User: The target is a PqqD family protein from Nocardiopsaceae.
Target sequence: MVKLKSTVKISANEEGALLLDTKRGTYWHLNAVGIRLAEALDVERSVDELVLTVTTDFDVPPDVARRDVRKLLRDMKKARLVEGRIA
Starting nanobody, numbered sequentially along the chain: QVQLVESGGGLVQAGGSLRLSCAASESTSRILALGWFRQAPGPEREFVATIVSFDGATYYRNSVKGRFTISRDNAKNTVYLQMNNMKPEDTAVYYCAAPPPGPYEFGAVDKYWGQGTQVTVSS

Computed backbone of the complex, before any changes:
Amino acid sequence: MVKLKSTVKISANEEGALLLDTKRGTYWHLNAVGIRLAEALDVERSVDELVLTVTTDFDVPPDVARRDVRKLLRDMKKARLVEGRIA
Amino acid sequence: QVQLVESGGGLVQAGGSLRLSCAASESTSRILALGWFRQAPGPEREFVATIVSFDGATYYRNSVKGRFTISRDNAKNTVYLQMNNMKPEDTAVYYCAAPPPGPYEFGAVDKYWGQGTQVTVSS
């Protein structure tokens, strides 16, 4: 189960999207898939729930979605933007 | 690409007020976020406040909530930091910062920075 840290905020508009780490003062860019996943991570989610989100909202095969979800979560954890365990 | 110029720094007594300005060379309505950061003697700039340019949402470091207010005037391409009830620990060089434009893969954003303006709070 994984969740955004409470100090991480989302900003998005027609020009793009950011995560703002208000504790460290860092900005992180996201693409469309990343933003949808970050929005879902306002509560604890499993990898399976996130994969379902991606396959539901985007035309992506489930195996590609799982790989991309796991990669994004590992990158976000390395960046200290999320808490919990990536299963 | 964007140039940021801070102004309004100076010396203020504890409990006093000061307003900083950050003039942007590009439209502030198109910049995703404009933020204020500060650096006291030491290695890192710490986050103070940010305003999301699209919807005007604001976020603050906990130690400045209720004392500092970030705002913007898109007609002037300027963001302000109103600092009230200032304390000696607010002494720092204050920097304005913005992310580069455009859609990206996930990754850390190198910010565009201004040159900084010194703020000194005497006791």

Model: Every structure and outcome here is a computed prediction, and none rests on measurement.

User: Would V52I, in the binder's CDR2, be preferred over the starting design for engaging the target?

Model: No, neither is predicted to bind better. Isoleucine adds a little hydrophobic bulk, but neither version settles into a reliable position on the target, so there are no contacts to compare. The starting design remains the reference, the best so far.

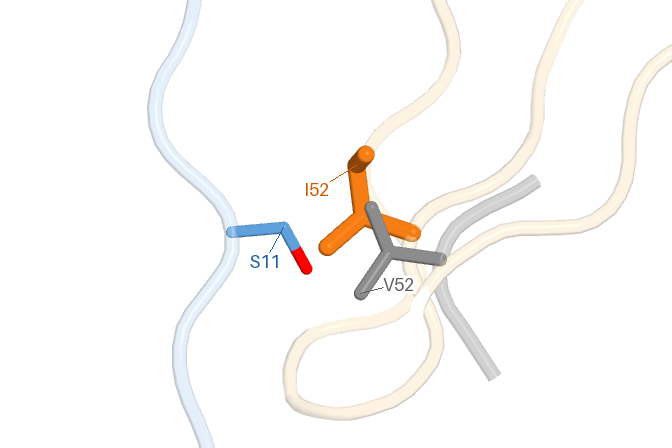
V52I near target S11, with the old side chain gray, the new one orange and target residues blue. Throughout, dashed lines are the polar contacts of just the one model drawn; only those that persist from model to model count as bonds in the text.

User: I'm worried P101A might wreck binding. Should I be?

Model: No, it seems to leave predicted binding alone. Removing a proline could loosen CDR3, but the binder's placement stays uncertain, and the reference keeps P101.

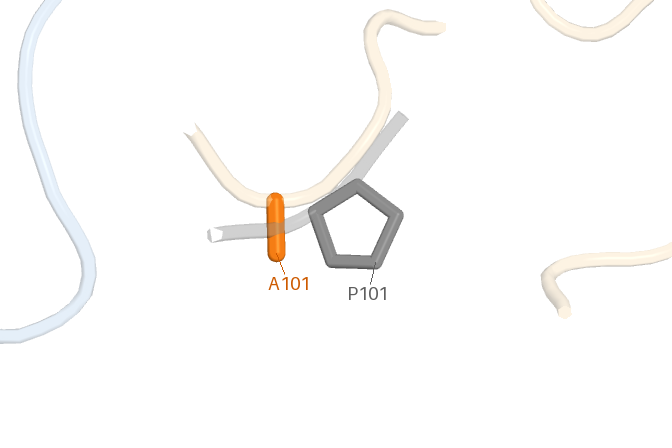
P101A, with no target residue close enough to draw.

User: Is this binder improved by K111L?

Model: It appears so: predicted binding improves. With lysine at this CDR3 position the docking is unresolved, whereas leucine lies against target Y27. An uncharged, hydrophobic side chain plausibly suits that aromatic ring and helps the binder settle. This candidate becomes the reference.

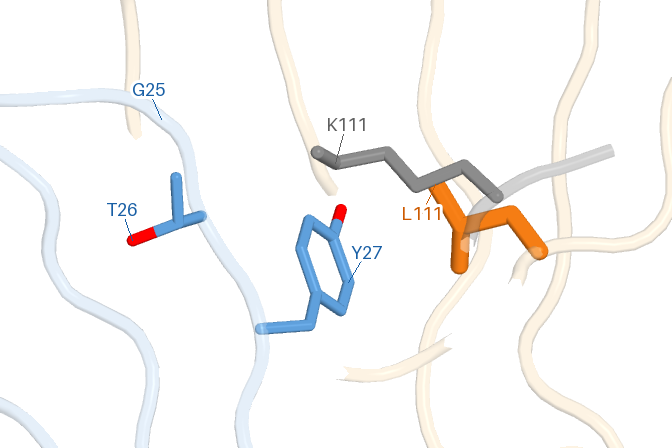
K111L beside target G25, T26 and Y27.

User: Is L34M bad news for binding?

Model: No, the prediction is neutral. Leucine and methionine at this CDR1 position both only graze target Y27, so exchanging one hydrophobic side chain for another probably matters little. L34 stays.

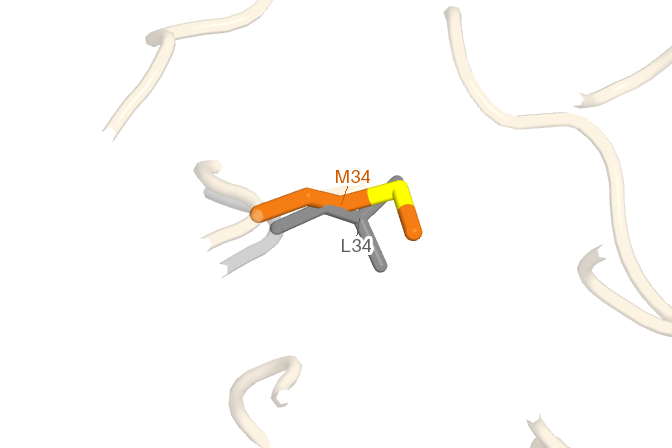
L34M, with no target residue near enough to show.

User: Would the A108E variant be preferred over the reference?

Model: Yes, it is predicted to bind far better. In CDR3, alanine touches target W28, and the longer glutamate reaches T26 as well. Elsewhere, binder F37, F47 and T50 gain contacts with target G25, T22 and L20 respectively, while binder P100 and Y104 lose their packing against target H29. The gain may therefore come from a resettling that brings the framework and CDR2 into play. A108E joins K111L in the reference.

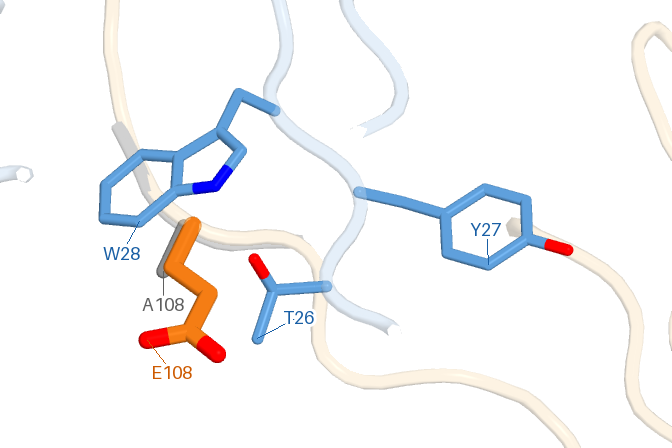
A108E beside target T26, Y27 and W28.

User: Should I worry that S29R might wreck binding?

Model: No, predicted binding hardly moves. Serine in CDR1 only brushes target N13, and arginine, despite its length and charge, does no more. The reference keeps S29.

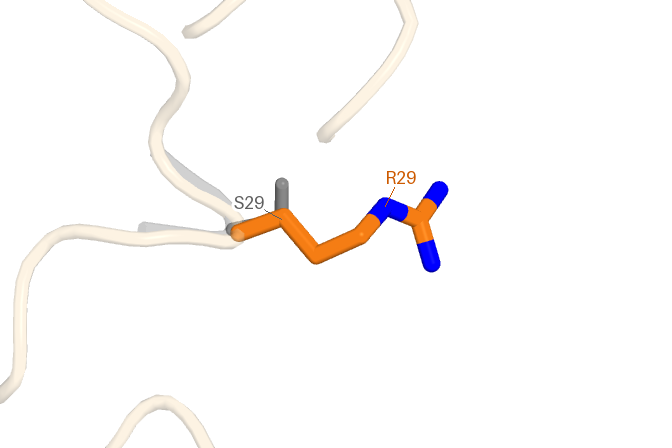
S29R, with no target residue within drawing range.

User: Is the binder improved by E108M?

Model: It appears not; predicted binding worsens. Methionine touches target T26 and W28 just as glutamate does, so the contacts don't explain the loss. Since alanine also fares worse here, glutamate's charge or polarity may matter in addition to its reach. E108 stays.

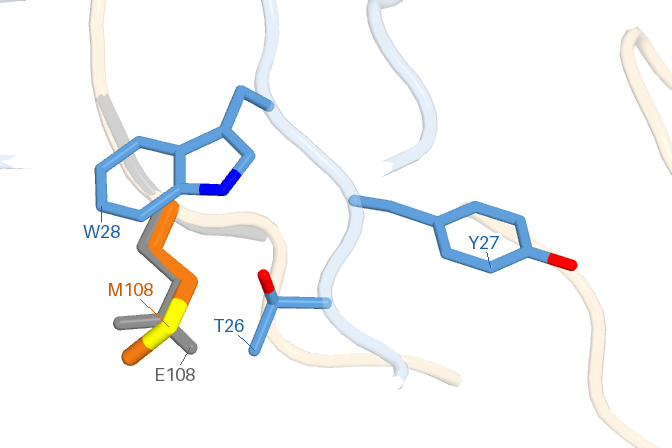
E108M alongside target T26, Y27 and W28.

User: Does Y104M spell trouble for binding?

Model: No, it is neutral in the model. This CDR3 residue forms a backbone-to-backbone hydrogen bond with target N31, which survives the change of side chain. Methionine gains a contact with target H29 while binder P103 loses one, perhaps an even trade. The reference keeps Y104.

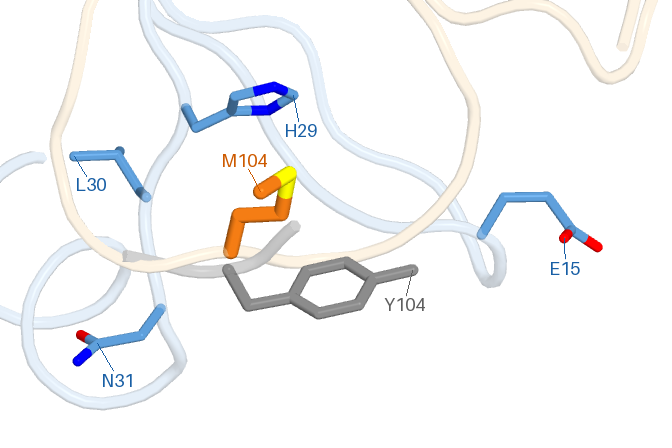
Y104M near target E15, H29, L30 and N31.

User: Would F106V be preferred for engaging the target?

Model: No, the reference is predicted to bind far better. F106 in CDR3 nestles among target W28, L30, L72, D75, M76 and L81, a mostly hydrophobic pocket between a strand and a helix. With valine, the model can no longer place the binder reliably. The ring probably acts as an anchor, filling space that a short branched side chain cannot. F106 stays.

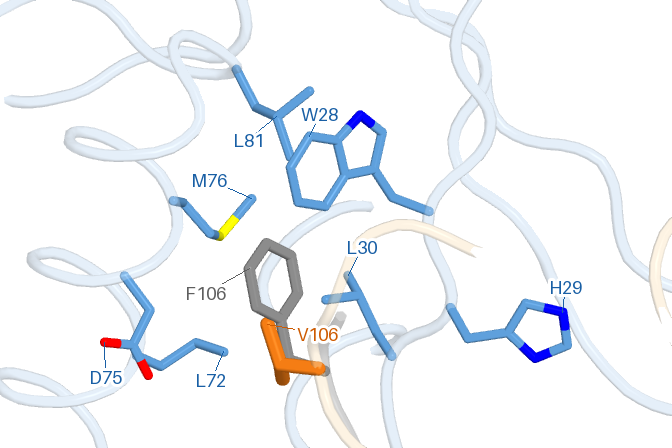
F106V among target W28, H29, L30, L72, D75, M76 and L81.

User: I'm concerned V109K might wreck binding. Should I be?

Model: Yes, binding is predicted to worsen greatly. V109 in CDR3 pairs its backbone with target Y27 through a hydrogen bond and rests against Y27, W28 and H29. With lysine, no dependable arrangement emerges. Valine favors an extended backbone and packs compactly, while a long, charged side chain probably fits this aromatic stretch poorly. V109 is kept.

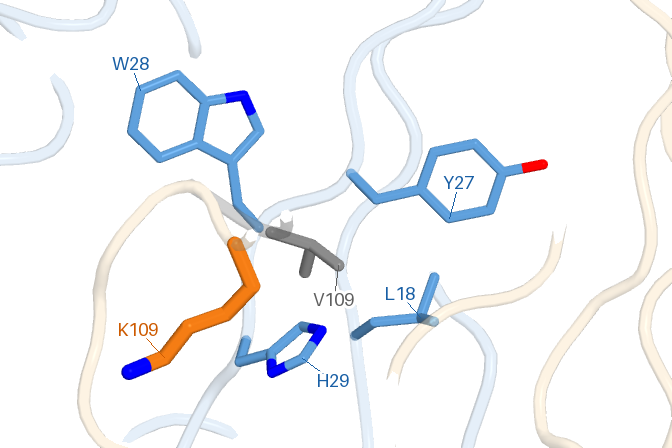
V109K near target L18, Y27, W28 and H29.

User: Does P103G improve the binder?

Model: It appears not; predicted binding is about the same. The CDR3 proline leans on target H29, whereas glycine only skims L30. Neither that contact nor the ring's stiffness seems essential, but the reference retains P103.

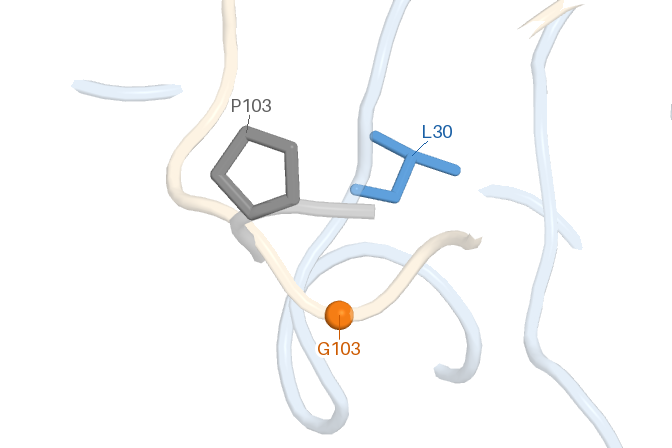
P103G near target L30, with the old binder laid onto the new pose.

User: Is L32I bad news for binding?

Model: Yes, modelled binding suffers. L32 in CDR1 hydrogen-bonds through its backbone to target S11 and lies against A12, N13, G16, A17 and L18. Isoleucine keeps all of this and adds packing against S11, so the contacts don't account for the decline. Its branch next to the backbone may be a less comfortable shape here. L32 stays.

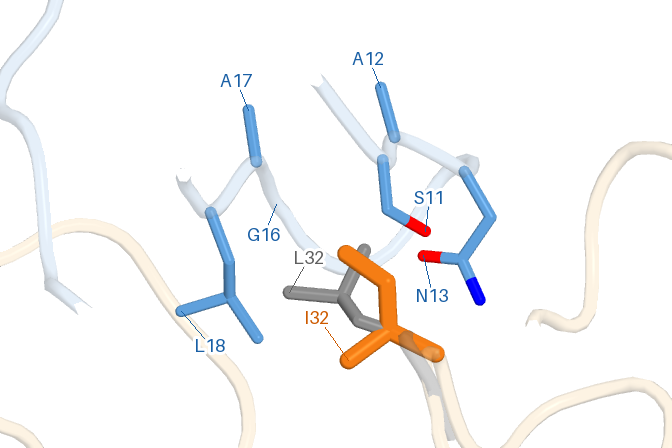
L32I against target S11, A12, N13, G16, A17 and L18.

User: Would L32S be preferred over the reference?

Model: No, the reference is again predicted to bind better. Serine loses the hydrogen bond to target S11 and makes only glancing contact with N13 and L18. Binder A33 also loses target Y27, and binder Y59 loses target T22. Taken with the isoleucine result, this suggests that both leucine's hydrophobic bulk and its shape count in this arrangement, so it is retained.

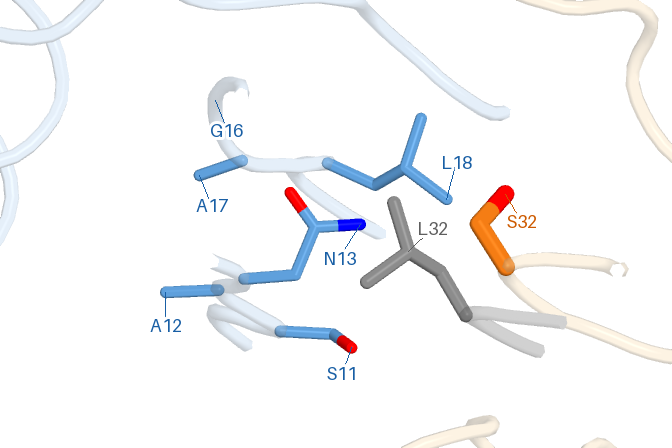
L32S beside target S11, A12, N13, G16, A17 and L18.

User: Should I be worried about F54Y?

Model: No, it seems to leave predicted binding alone. F54 in CDR2 scarcely reaches target A12, while tyrosine makes fuller contact with A12 and N13. Its hydroxyl gains no hydrogen bond to the target, which may be why the closer fit brings no clear benefit. F54 stays.

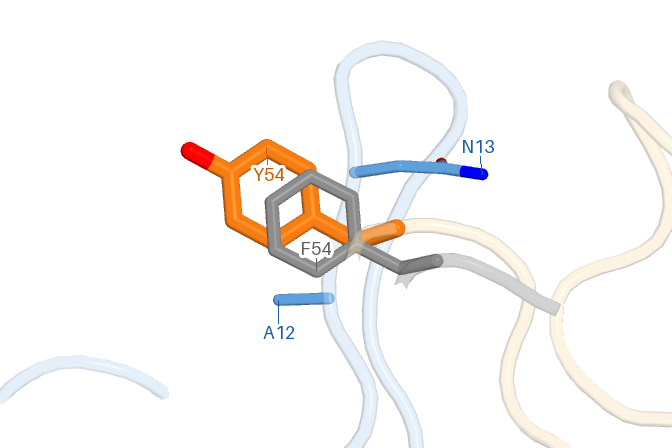
F54Y next to target A12 and N13.

User: Is the binder improved by G107N?

Model: It appears not; binding worsens in the prediction. Both residues make the same backbone hydrogen bond with target H29, so the contacts give no reason. Glycine may provide the flexibility or clearance that CDR3 needs right beside F106. The reference keeps G107.

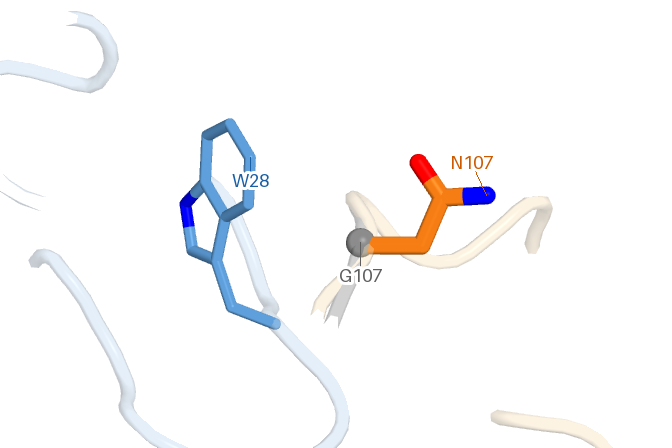
G107N near target W28.

User: On the current reference, is V52I bad news for binding?

Model: No, it is predicted to be neutral here too. This time there are contacts to compare: valine touches target S11 and L20, while isoleucine keeps only S11. Binder P103 also slips away from target H29. These small losses seem tolerable, and V52 stays.

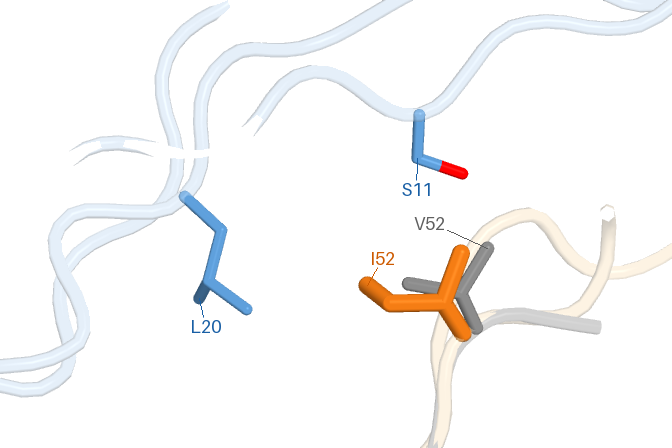
V52I beside target S11 and L20.

User: Would the L111I variant be preferred?

Model: No, the reference is predicted to bind far better. Isoleucine still touches target Y27, and binder P99 even gains a contact with it, so the contacts leave this large drop unexplained. With lysine and isoleucine both faring worse, the position seems to need leucine's particular shape as well as its hydrophobicity. L111 is kept.

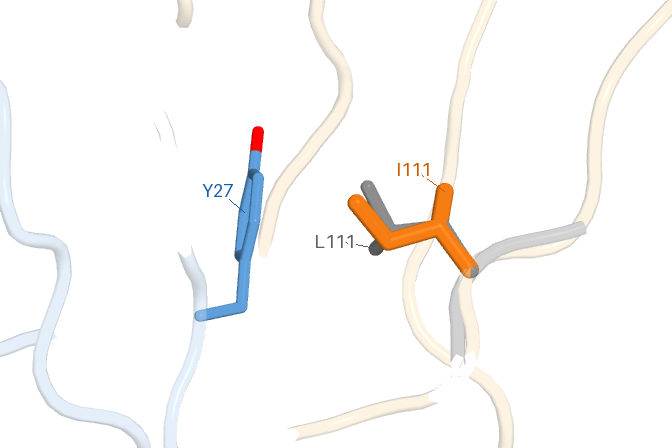
L111I against target Y27.

User: I'm worried P99A might wreck binding. Should I be?

Model: No, it is predicted to enhance binding greatly. Near the start of CDR3, proline rests on target L18, whereas alanine meets Y27. Binder F47, T50 and F54 gain contacts with target L20, Y27 and S11 respectively. Meanwhile, binder L32 gives up its hydrogen bond to target S11 and its packing against A12 and N13. Removing the rigid ring plausibly lets the binder reseat, with CDR2 taking over from CDR1 on this patch. P99A enters the reference.

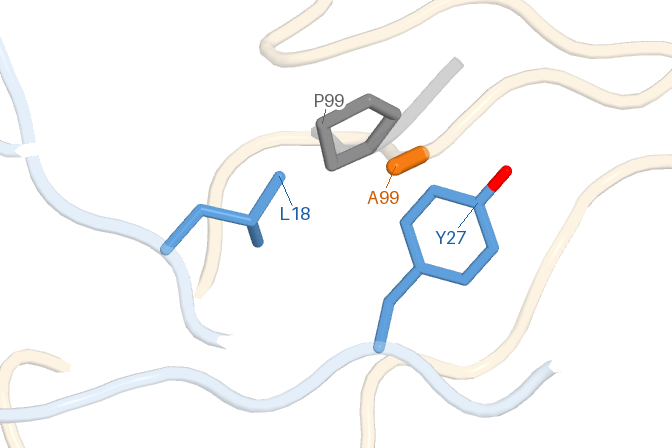
P99A near target L18 and Y27.

User: Is this binder improved by E105S?

Model: It appears not; the prediction is essentially unchanged. Glutamate and serine at this CDR3 position both make only light contact with target H29, L30 and N31, so the charge seems to contribute little. E105 stays.

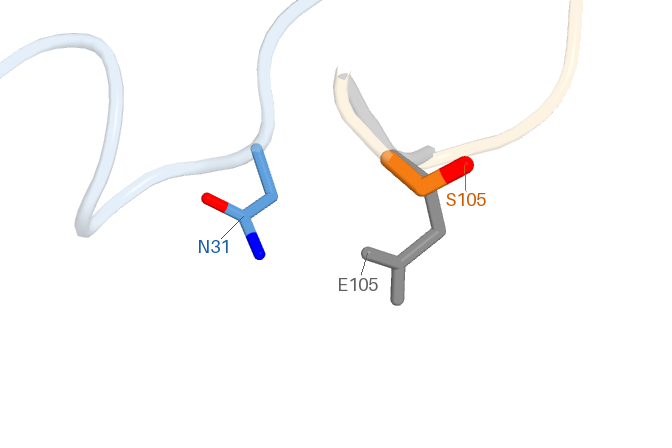
E105S near target N31.

User: Which design comes out best overall?

Model: The one combining K111L, A108E and P99A. It is predicted to bind far better than the starting design, and its interface is modelled with confidence.
Final sequence: QVQLVESGGGLVQAGGSLRLSCAASESTSRILALGWFRQAPGPEREFVATIVSFDGATYYRNSVKGRFTISRDNAKNTVYLQMNNMKPEDTAVYYCAAAPPGPYEFGEVDLYWGQGTQVTVSS

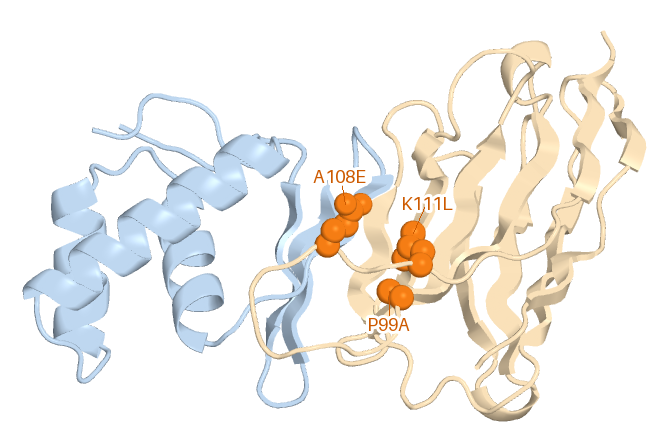
The final complex, with the target pale blue, the binder pale orange and the side chains that differ from the start as orange spheres.

User: What does this target want from a binder?

Model: The predictions favor a CDR3 that runs along target Y27 to H29, held by backbone hydrogen bonds from binder V109 and G107. They favor a large aromatic side chain at binder 106 for the pocket around target W28, L30, L72 and M76, with glycine at 107, glutamate at 108 and a compact hydrophobic residue at 109. Target Y27 is a hub, met by leucine at binder 111 and the small alanine at 99, along with A33, F37 and T50.

The framework and CDR2 broaden the modelled interface. Binder F37 and F47 contact the target around L20, T22 and G25, binder F54 covers the turn from target S11 to L18, and binder D55 and Y59 hydrogen-bond to target S11. Of these, only F54 is varied, and only before P99A, so their individual importance is uncertain.

The predictions disfavor shrinking F106 to valine, lysine at 109 or 111, isoleucine at 111, asparagine at 107, alanine or methionine at 108, and proline at 99. Leucine is also preferred at 32, though that comparison precedes P99A. Binder positions 29, 34, 52, 103, 104 and 105 tolerate the substitutions tried without clear gain. Added contacts alone are a poor guide, since side-chain shape and the seating of the whole binder appear to matter at least as much.